# Recognizing SdhE with a nanobody

The site considered here, on the FAD assembly factor SdhE from Rhodospirillaceae, posed a problem of mixed chemistry. Its helices displayed acidic and basic side chains among phenylalanines, while an adjoining loop offered leucine, methionine and prolines. A binder had to cover nonpolar surface while compensating any charged group that it deprived of water.

Target sequence: MDDRRKRILYRAKLRGMKETDLILGGFAEEFLAGMSDIELDQFETLLEEPDAHIMDWLFNRKPVPAEYDTPIMTRLKDFRLMPPE

Starting nanobody sequence: QVQLVESGGGLVQAGGSLRLSCAASGFTFSLHAMWWYRQAPGKEREWVAAITPLGRRTWYADSVKGRFTISRDNAKNTVYLQMNSLKPEDTAVYYCNVKRTSSSGEIDEYWGQGTQVTVSA

Computed backbone of the complex, before any changes:
Amino acid sequence: MDDRRKRILYRAKLRGMKETDLILGGFAEEFLAGMSDIELDQFETLLEEPDAHIMDWLFNRKPVPAEYDTPIMTRLKDFRLMPPE
Amino acid sequence: QVQLVESGGGLVQAGGSLRLSCAASGFTFSLHAMWWYRQAPGKEREWVAAITPLGRRTWYADSVKGRFTISRDNAKNTVYLQMNSLKPEDTAVYYCNVKRTSSSGEIDEYWGQGTQVTVSA
Repeated sequence: MDDRRKRILYRAKLRGMKETDLILGGFAEEFLAGMSDIELDQFETLLEEPDAHIMDWLFNRKPVPAEYDTPIMTRLKDFRLMPPE
Repeated sequence: QVQLVESGGGLVQAGGSLRLSCAASGFTFSLHAMWWYRQAPGKEREWVAAITPLGRRTWYADSVKGRFTISRDNAKNTVYLQMNSLKPEDTAVYYCNVKRTSSSGEIDEYWGQGTQVTVSA
């Protein structure tokens, strides 16, 4: 795994909120190695958002902004369906 | 049109093994987690195992942990359930399942027809 992906993985896993760490970190552990450059750009940009915003979008509490309305977001929403620890 | 087709069920003696297969079509298999459930006569359908879209993590119900192994082959669009050390209480119809989130946030679930597993004492 290259240095860019390692940094993105670290950011996804260590956000400081347990629920986002599990969903975003688990998603990154699953998919990050295989992401295209476009997908990496989309995921990295999403990770710049506050956890509260990401959670609102993943759980359909607020509409997903057009800039984040991508296949990455759809796959993240599905990933929250995985069993908890 | 999502299709899930289970196979590999049968009659086996206690302590034996079976491997179930679930062939999937009508969706991008590698983008979706897969689940196994089972339903014994007169009982509610219960969850058995889950696997992530690329197979990097798995989960098991306590009743099967250490005996059953879920796996997948994304090149063949197939999910498997290896069942070892089978007990009569494992007798059930086994179903594979896929869950997808719709654009409205609703969860759409799809099921196969099931495959019968019967474990004799």

All structures and binding effects described here were predicted by computation, and none was measured. Residues are numbered sequentially along each chain, not by an antibody scheme.

In the starting model, the binder's CDR2 loop lay against target Glu30 and Phe31, CDR1 met target Leu81 and Met82, and CDR3 reached target Lys77, Asp78 and Leu81. Each step mutated the working design, the best so far, and was compared with it. Mutations were carried forward only where stated.

## Step 1: L54G

L54G, in CDR2, gave a poorer predicted binder. Leu54 had rested against target Glu30 and Phe31, and glycine kept only the backbone hydrogen bond to Glu30. Binder Gly55 and Arg56 lost their own hydrogen bonds to that residue, suggesting that leucine both covered the target and steadied the loop.

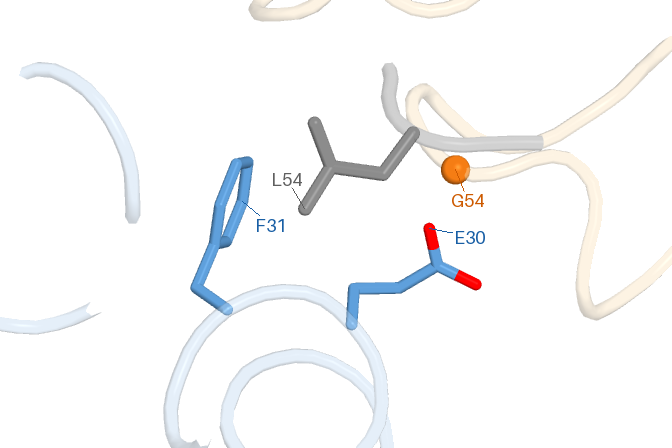
L54G beside target Glu30 and Phe31, with the old side chain in gray, the new residue in orange and the target's residues in blue. Dashes in these pictures mark polar contacts in a single prediction; the discussion ignores those that don't recur across predictions.

## Step 2: L31K

With L31K, in CDR1, computed binding stayed about the same. Leu31 had only grazed target Arg75, and lysine found no lasting partner, as might be expected at the rim of an interface.

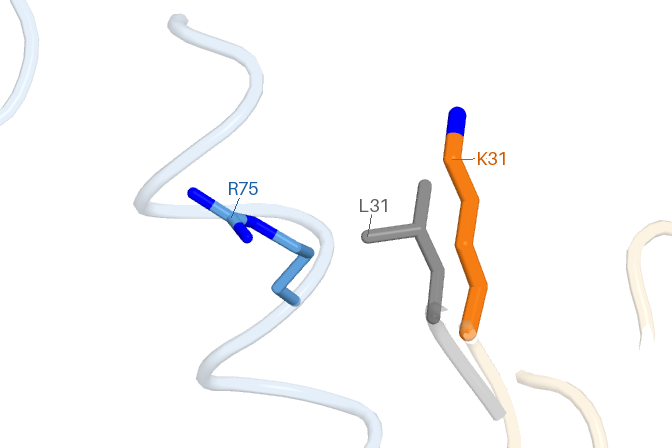
L31K near target Arg75.

## Step 3: T101K

T101K, in CDR3, made the design far less likely to bind, by the model. Thr101 had leaned on target Lys77 and hydrogen-bonded to target Asp78 through both backbone and side chain. The variant could not be placed reliably, so its contacts were unknown. A long, charged lysine was probably a poor substitute for a short-reaching hydroxyl.

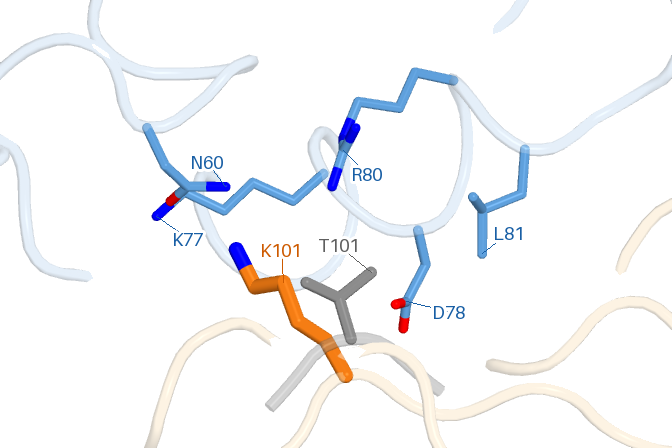
T101K laid onto the earlier design's pose, among target Asn60, Lys77, Asp78, Arg80 and Leu81.

## Step 4: R100I and G105N

Computed binding went down with the CDR3 pair R100I and G105N. Position 100 only brushed target Asp78, before and after. Asn105 packed against and hydrogen-bonded to target Asn60 and Lys77, where glycine had made little contact. These gains did not explain the decline, and neither mutation could be blamed alone.

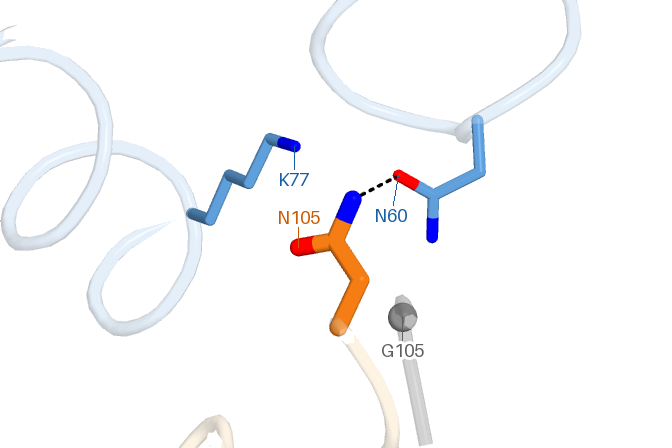
G105N with target Asn60 and Lys77.

## Step 5: S30Q and T101Y

S30Q in CDR1 and T101Y in CDR3 together produced a much poorer predicted binder. Binder position 30 lost a faint contact with target Phe31. Tyr101 lay against target Arg80, giving up threonine's packing on target Lys77 and its hydrogen bonds to Asp78. That loss seemed the likelier cause, although the mutations were not separated.

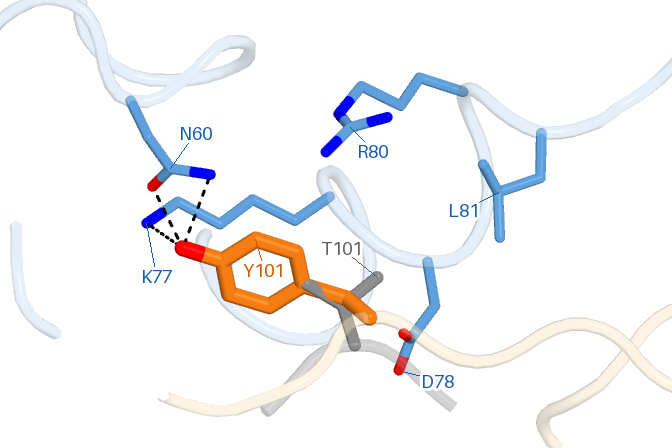
T101Y among target Asn60, Lys77, Asp78, Arg80 and Leu81.

## Step 6: A33W and R57K

A33W in CDR1 and R57K in CDR2 together produced a better predicted binder. Ala33 had touched only target Met82. Tryptophan spread across target Phe79, Met82 and Pro83 and hydrogen-bonded to the Phe79 backbone. An indole suits such a surface because it joins a broad nonpolar face to a hydrogen-bond donor.

The salt bridge from position 57 moved from target Glu85 to Glu29. Nearby packing also shifted: binder His32, Trp35 and Trp47 gained contacts, while Thr52 left target Phe79 and Trp59 left target Met82. This step could not divide the credit, and both mutations entered the working design.

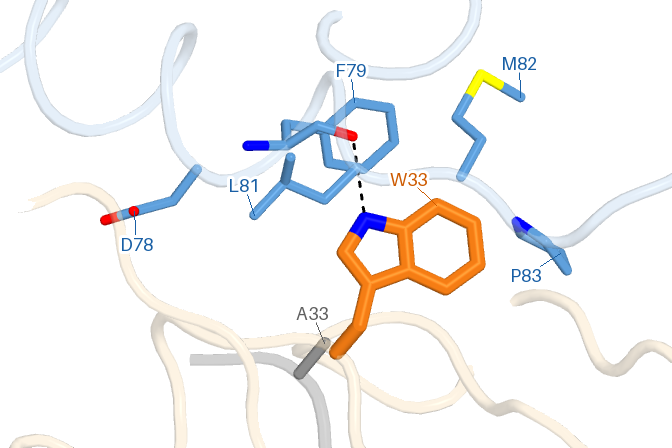
A33W with target Asp78, Phe79, Leu81, Met82 and Pro83.

## Step 7: L54I and G55R

After L54I and G55R in CDR2, the design was less likely to bind, by the model. Isoleucine retained leucine's contacts, and Arg55 added packing on target Glu30. However, binder Arg56 let go of Glu30, and Thr101 lost a hydrogen bond that the working design made to the backbone of target Lys77. Branching at 54 or bulk at 55 may have disturbed the loop's seating.

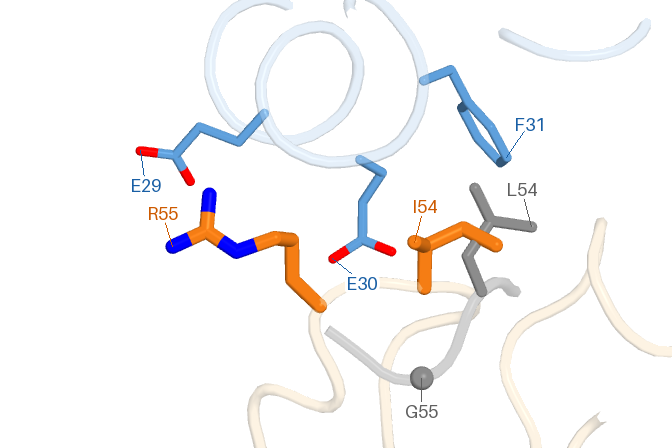
L54I and G55R beside target Glu29, Glu30 and Phe31.

## Step 8: G105N

G105N alone left computed binding essentially unchanged. In the working design, Gly105 already made a backbone hydrogen bond to target Asn60. Asparagine kept it, packed on that residue and bonded to target Lys77. Such polar contacts may only repay the cost of displacing water. The result cast suspicion on R100I in step 4, though the background differed.

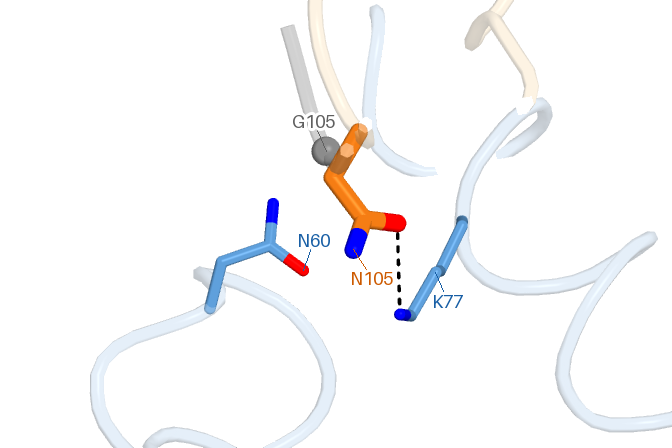
G105N next to target Asn60 and Lys77.

## Step 9: L54N and K57N

Computed binding fell sharply with L54N and K57N in CDR2, and the model found no dependable arrangement for the complex. Leu54 had covered target Glu30 and Phe31, and Lys57 had paired with target Glu29. Asparagine offers neither a comparable nonpolar surface nor a charge, so either mutation could have contributed.

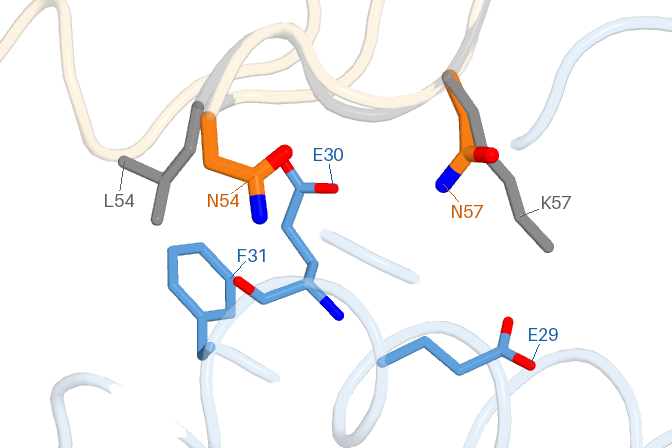
L54N and K57N laid onto the earlier design's pose, beside target Glu29, Glu30 and Phe31.

## Step 10: H32Y and L54G

Combining H32Y in CDR1 with L54G yielded a poorer predicted binder. Tyrosine lay against target Asp78 as histidine had. Glycine again removed the packing on target Glu30 and Phe31, and binder Gly55 and Arg56 again lost their hydrogen bonds. The resemblance to step 1 pointed toward L54G.

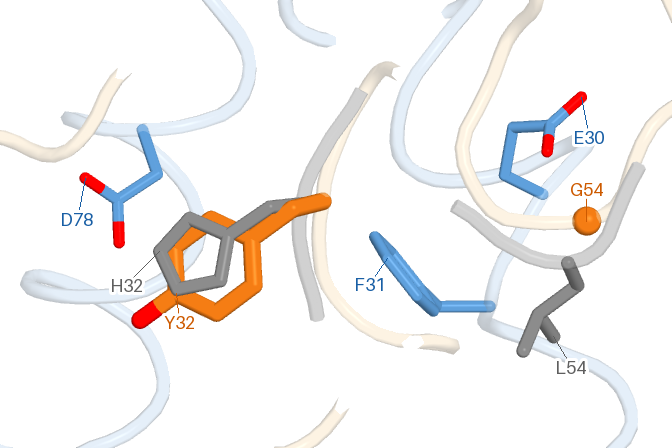
L54G and H32Y with target Glu30, Phe31 and Asp78.

## Step 11: G55N and R100N

G55N in CDR2 with R100N in CDR3 left the design much less likely to bind, by the model. Position 55 kept its backbone bond to target Glu30, and position 100 still skimmed target Asp78 and Leu81. Elsewhere, binder Trp59 regained target Met82, but His32 left target Asp78 and the Lys57 salt bridge broke. An indirect effect on loop shape was plausible, from either mutation.

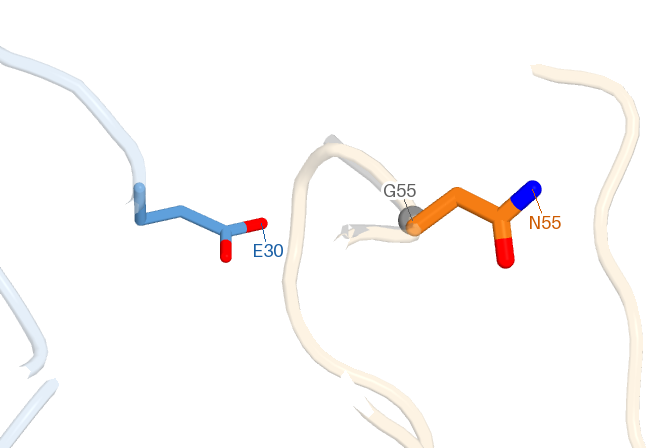
G55N beside target Glu30.

## Step 12: L54E

L54E made a far poorer predicted binder, for which no trustworthy pose emerged. Leucine had lain against target Glu30 and Phe31. A carboxylate in its place would face a like charge and an aromatic ring, probably adding repulsion to the loss of nonpolar packing.

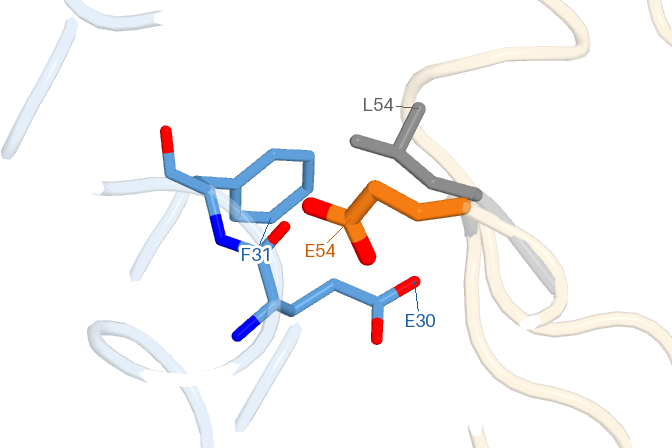
L54E laid onto the earlier design's pose, beside target Glu30 and Phe31.

## Step 13: W35F

Computed binding went up with W35F, in CDR1, and the mutation joined the working design. Tryptophan had contacted target Leu81, Met82 and Pro83. Phenylalanine kept the latter two, while binder Lys99 took up contact with Leu81. The smaller ring may have fitted more comfortably near binder Trp33, although the contacts alone did not establish why.

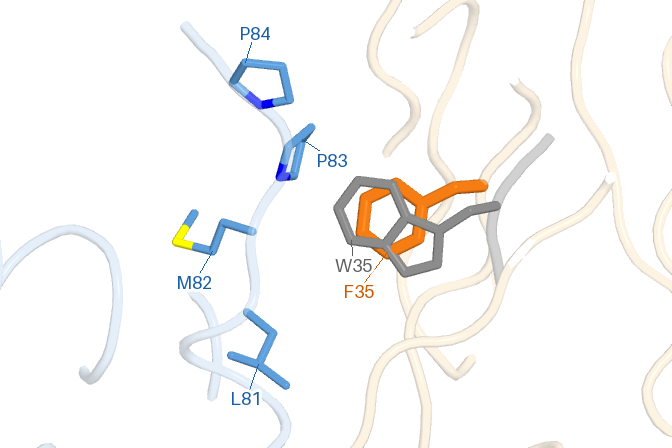
W35F with target Leu81, Met82, Pro83 and Pro84.

## Step 14: L54G

In this working design, L54G sent computed binding steeply down. Packing on target Glu30 and Phe31 vanished again, along with the hydrogen bonds from binder Gly55 and Arg56. Binder Leu31 now touched target Phe31, but evidently did not compensate.

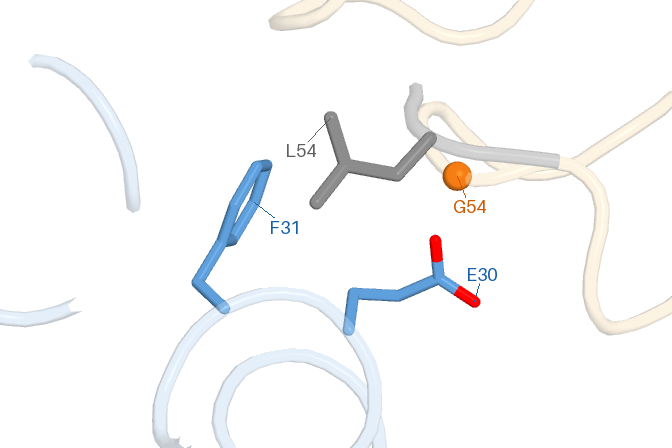
L54G next to target Glu30 and Phe31.

## Step 15: K99R

K99R, in CDR3, made the design less likely to bind, by the model. Both residues were positively charged and both lay against target Leu81, so the contacts offered no explanation. The broader guanidinium group may have been harder to accommodate.

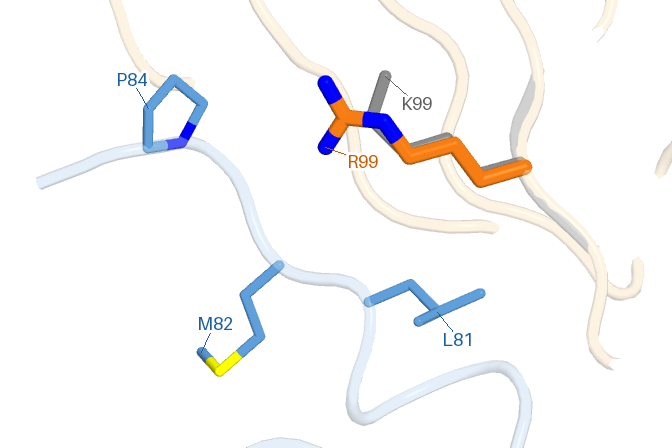
K99R near target Leu81, Met82 and Pro84.

## Step 16: T52K

The CDR2 mutation T52K gave a much poorer predicted binder. Threonine had packed on target Glu30 and hydrogen-bonded to it. Lysine kept the packing and reached target Phe79 but lost the bond, while binder Arg56 gained a salt bridge to Glu30. A compact, well-placed hydroxyl apparently mattered more than added charge complementarity.

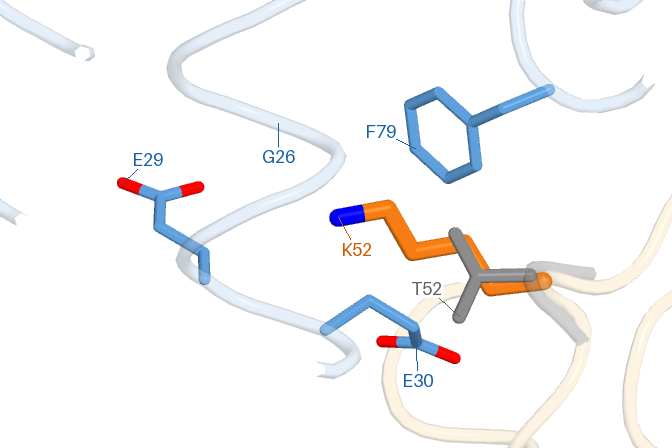
T52K among target Gly26, Glu29, Glu30 and Phe79.

## Step 17: H32R and T52N

With H32R in CDR1 and T52N in CDR2, computed binding dropped a long way. Arg32 added a salt bridge to target Asp78, and Asn52 still hydrogen-bonded to target Glu30. The losses lay elsewhere: binder Trp47 left target Pro83, and Glu30 lost its bond from binder Gly55 and its packing with Arg56. Either mutation may have pushed the surrounding interface out of register.

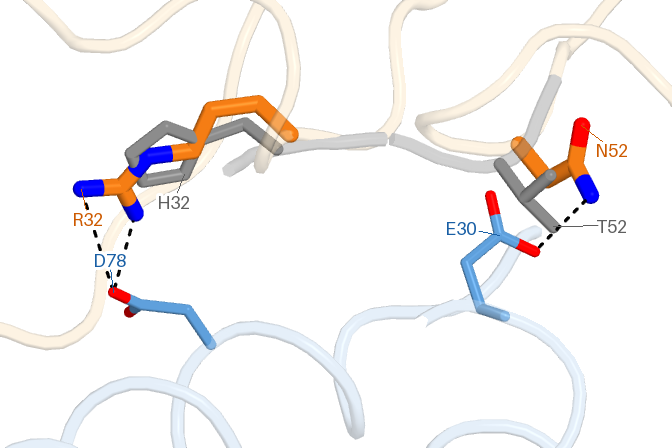
T52N and H32R with target Glu30 and Asp78.

## Step 18: F35W and T101K

F35W with T101K made the design far less likely to bind, by the model, and left its placement uncertain. The first mutation reversed step 13 beside target Met82 and Pro83. The second removed the threonine bonded to target Lys77 and Asp78. Given step 3, T101K was probably the larger liability.

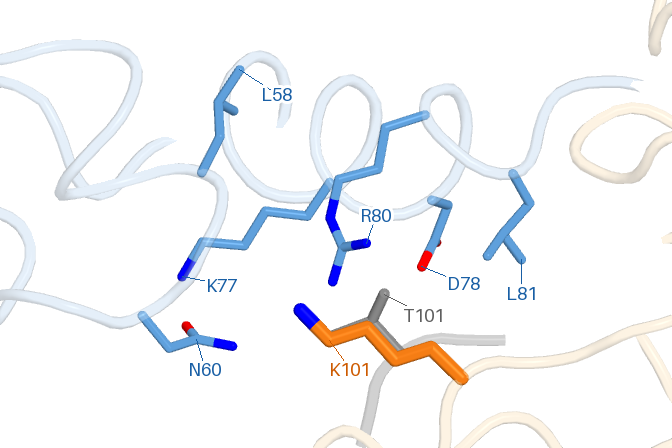
T101K near target Asn60, Lys77, Asp78, Arg80 and Leu81.

## Step 19: W33A

The reversion W33A produced a far poorer predicted binder. Alanine touched only target Met82, forfeiting the packing on target Phe79 and Pro83 and the bond to the Phe79 backbone. Binder Phe35 also lost target Met82, and Trp47 lost target Pro84. Because Lys57 remained, this step isolated the importance of Trp33, which seemed to support its neighbors as well.

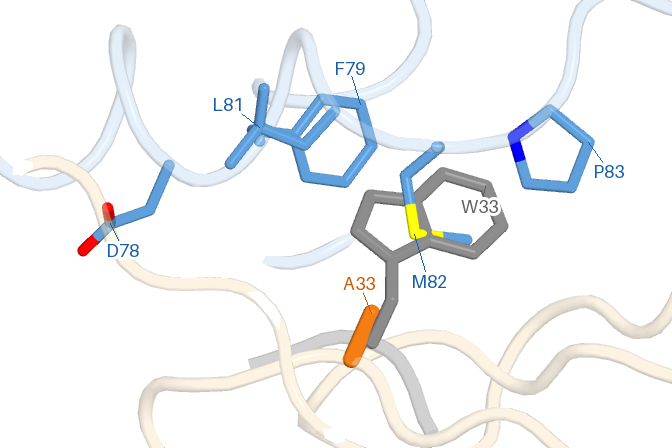
W33A with target Asp78, Phe79, Leu81, Met82 and Pro83.

## The design carrying A33W, W35F and R57K

The best design overall was the one reached in step 13. It was a far better predicted binder than the starting nanobody, and its interface was modelled with confidence.

Final sequence: QVQLVESGGGLVQAGGSLRLSCAASGFTFSLHWMFWYRQAPGKEREWVAAITPLGRKTWYADSVKGRFTISRDNAKNTVYLQMNSLKPEDTAVYYCNVKRTSSSGEIDEYWGQGTQVTVSA

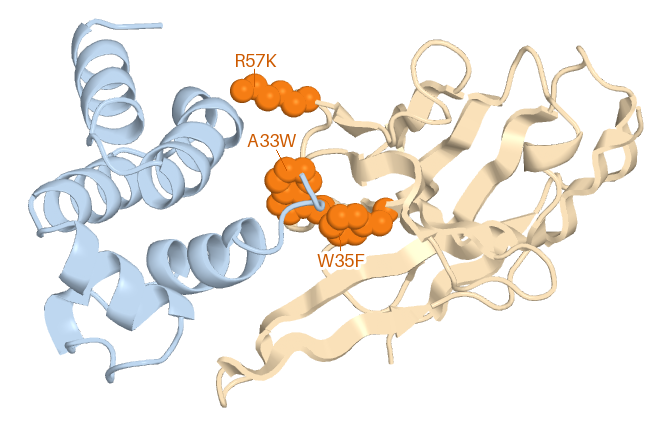
The whole final complex, with the target in pale blue, the binder in pale orange and the A33W, W35F and R57K side chains as orange spheres.

## What the site asked of a binder

Along the target's stretch from Phe79 to Pro84, the predictions favored fitted aromatic surface: tryptophan at binder position 33 and the smaller phenylalanine at 35, flanked by Trp47 and Trp59. Against target Leu81, lysine was preferred to arginine at 99.

At the helices, they favored nonpolar leucine at 54 over target Glu30 and Phe31, and compact, hydrogen-bonding threonines at 52 and 101 for target Glu30 and Asp78. Keeping binder Gly55, Arg100 and a positive residue at 57 looked prudent, although these were changed only in pairs.

The predictions argued against glycine or an acid at 54, alanine at 33, and lysine at 52 or 101, while lysine at 31 and asparagine at 105 made little difference. Extra hydrogen bonds and salt bridges did not by themselves raise computed binding, which appeared to depend more on side chains that fitted without unsettling their neighbors.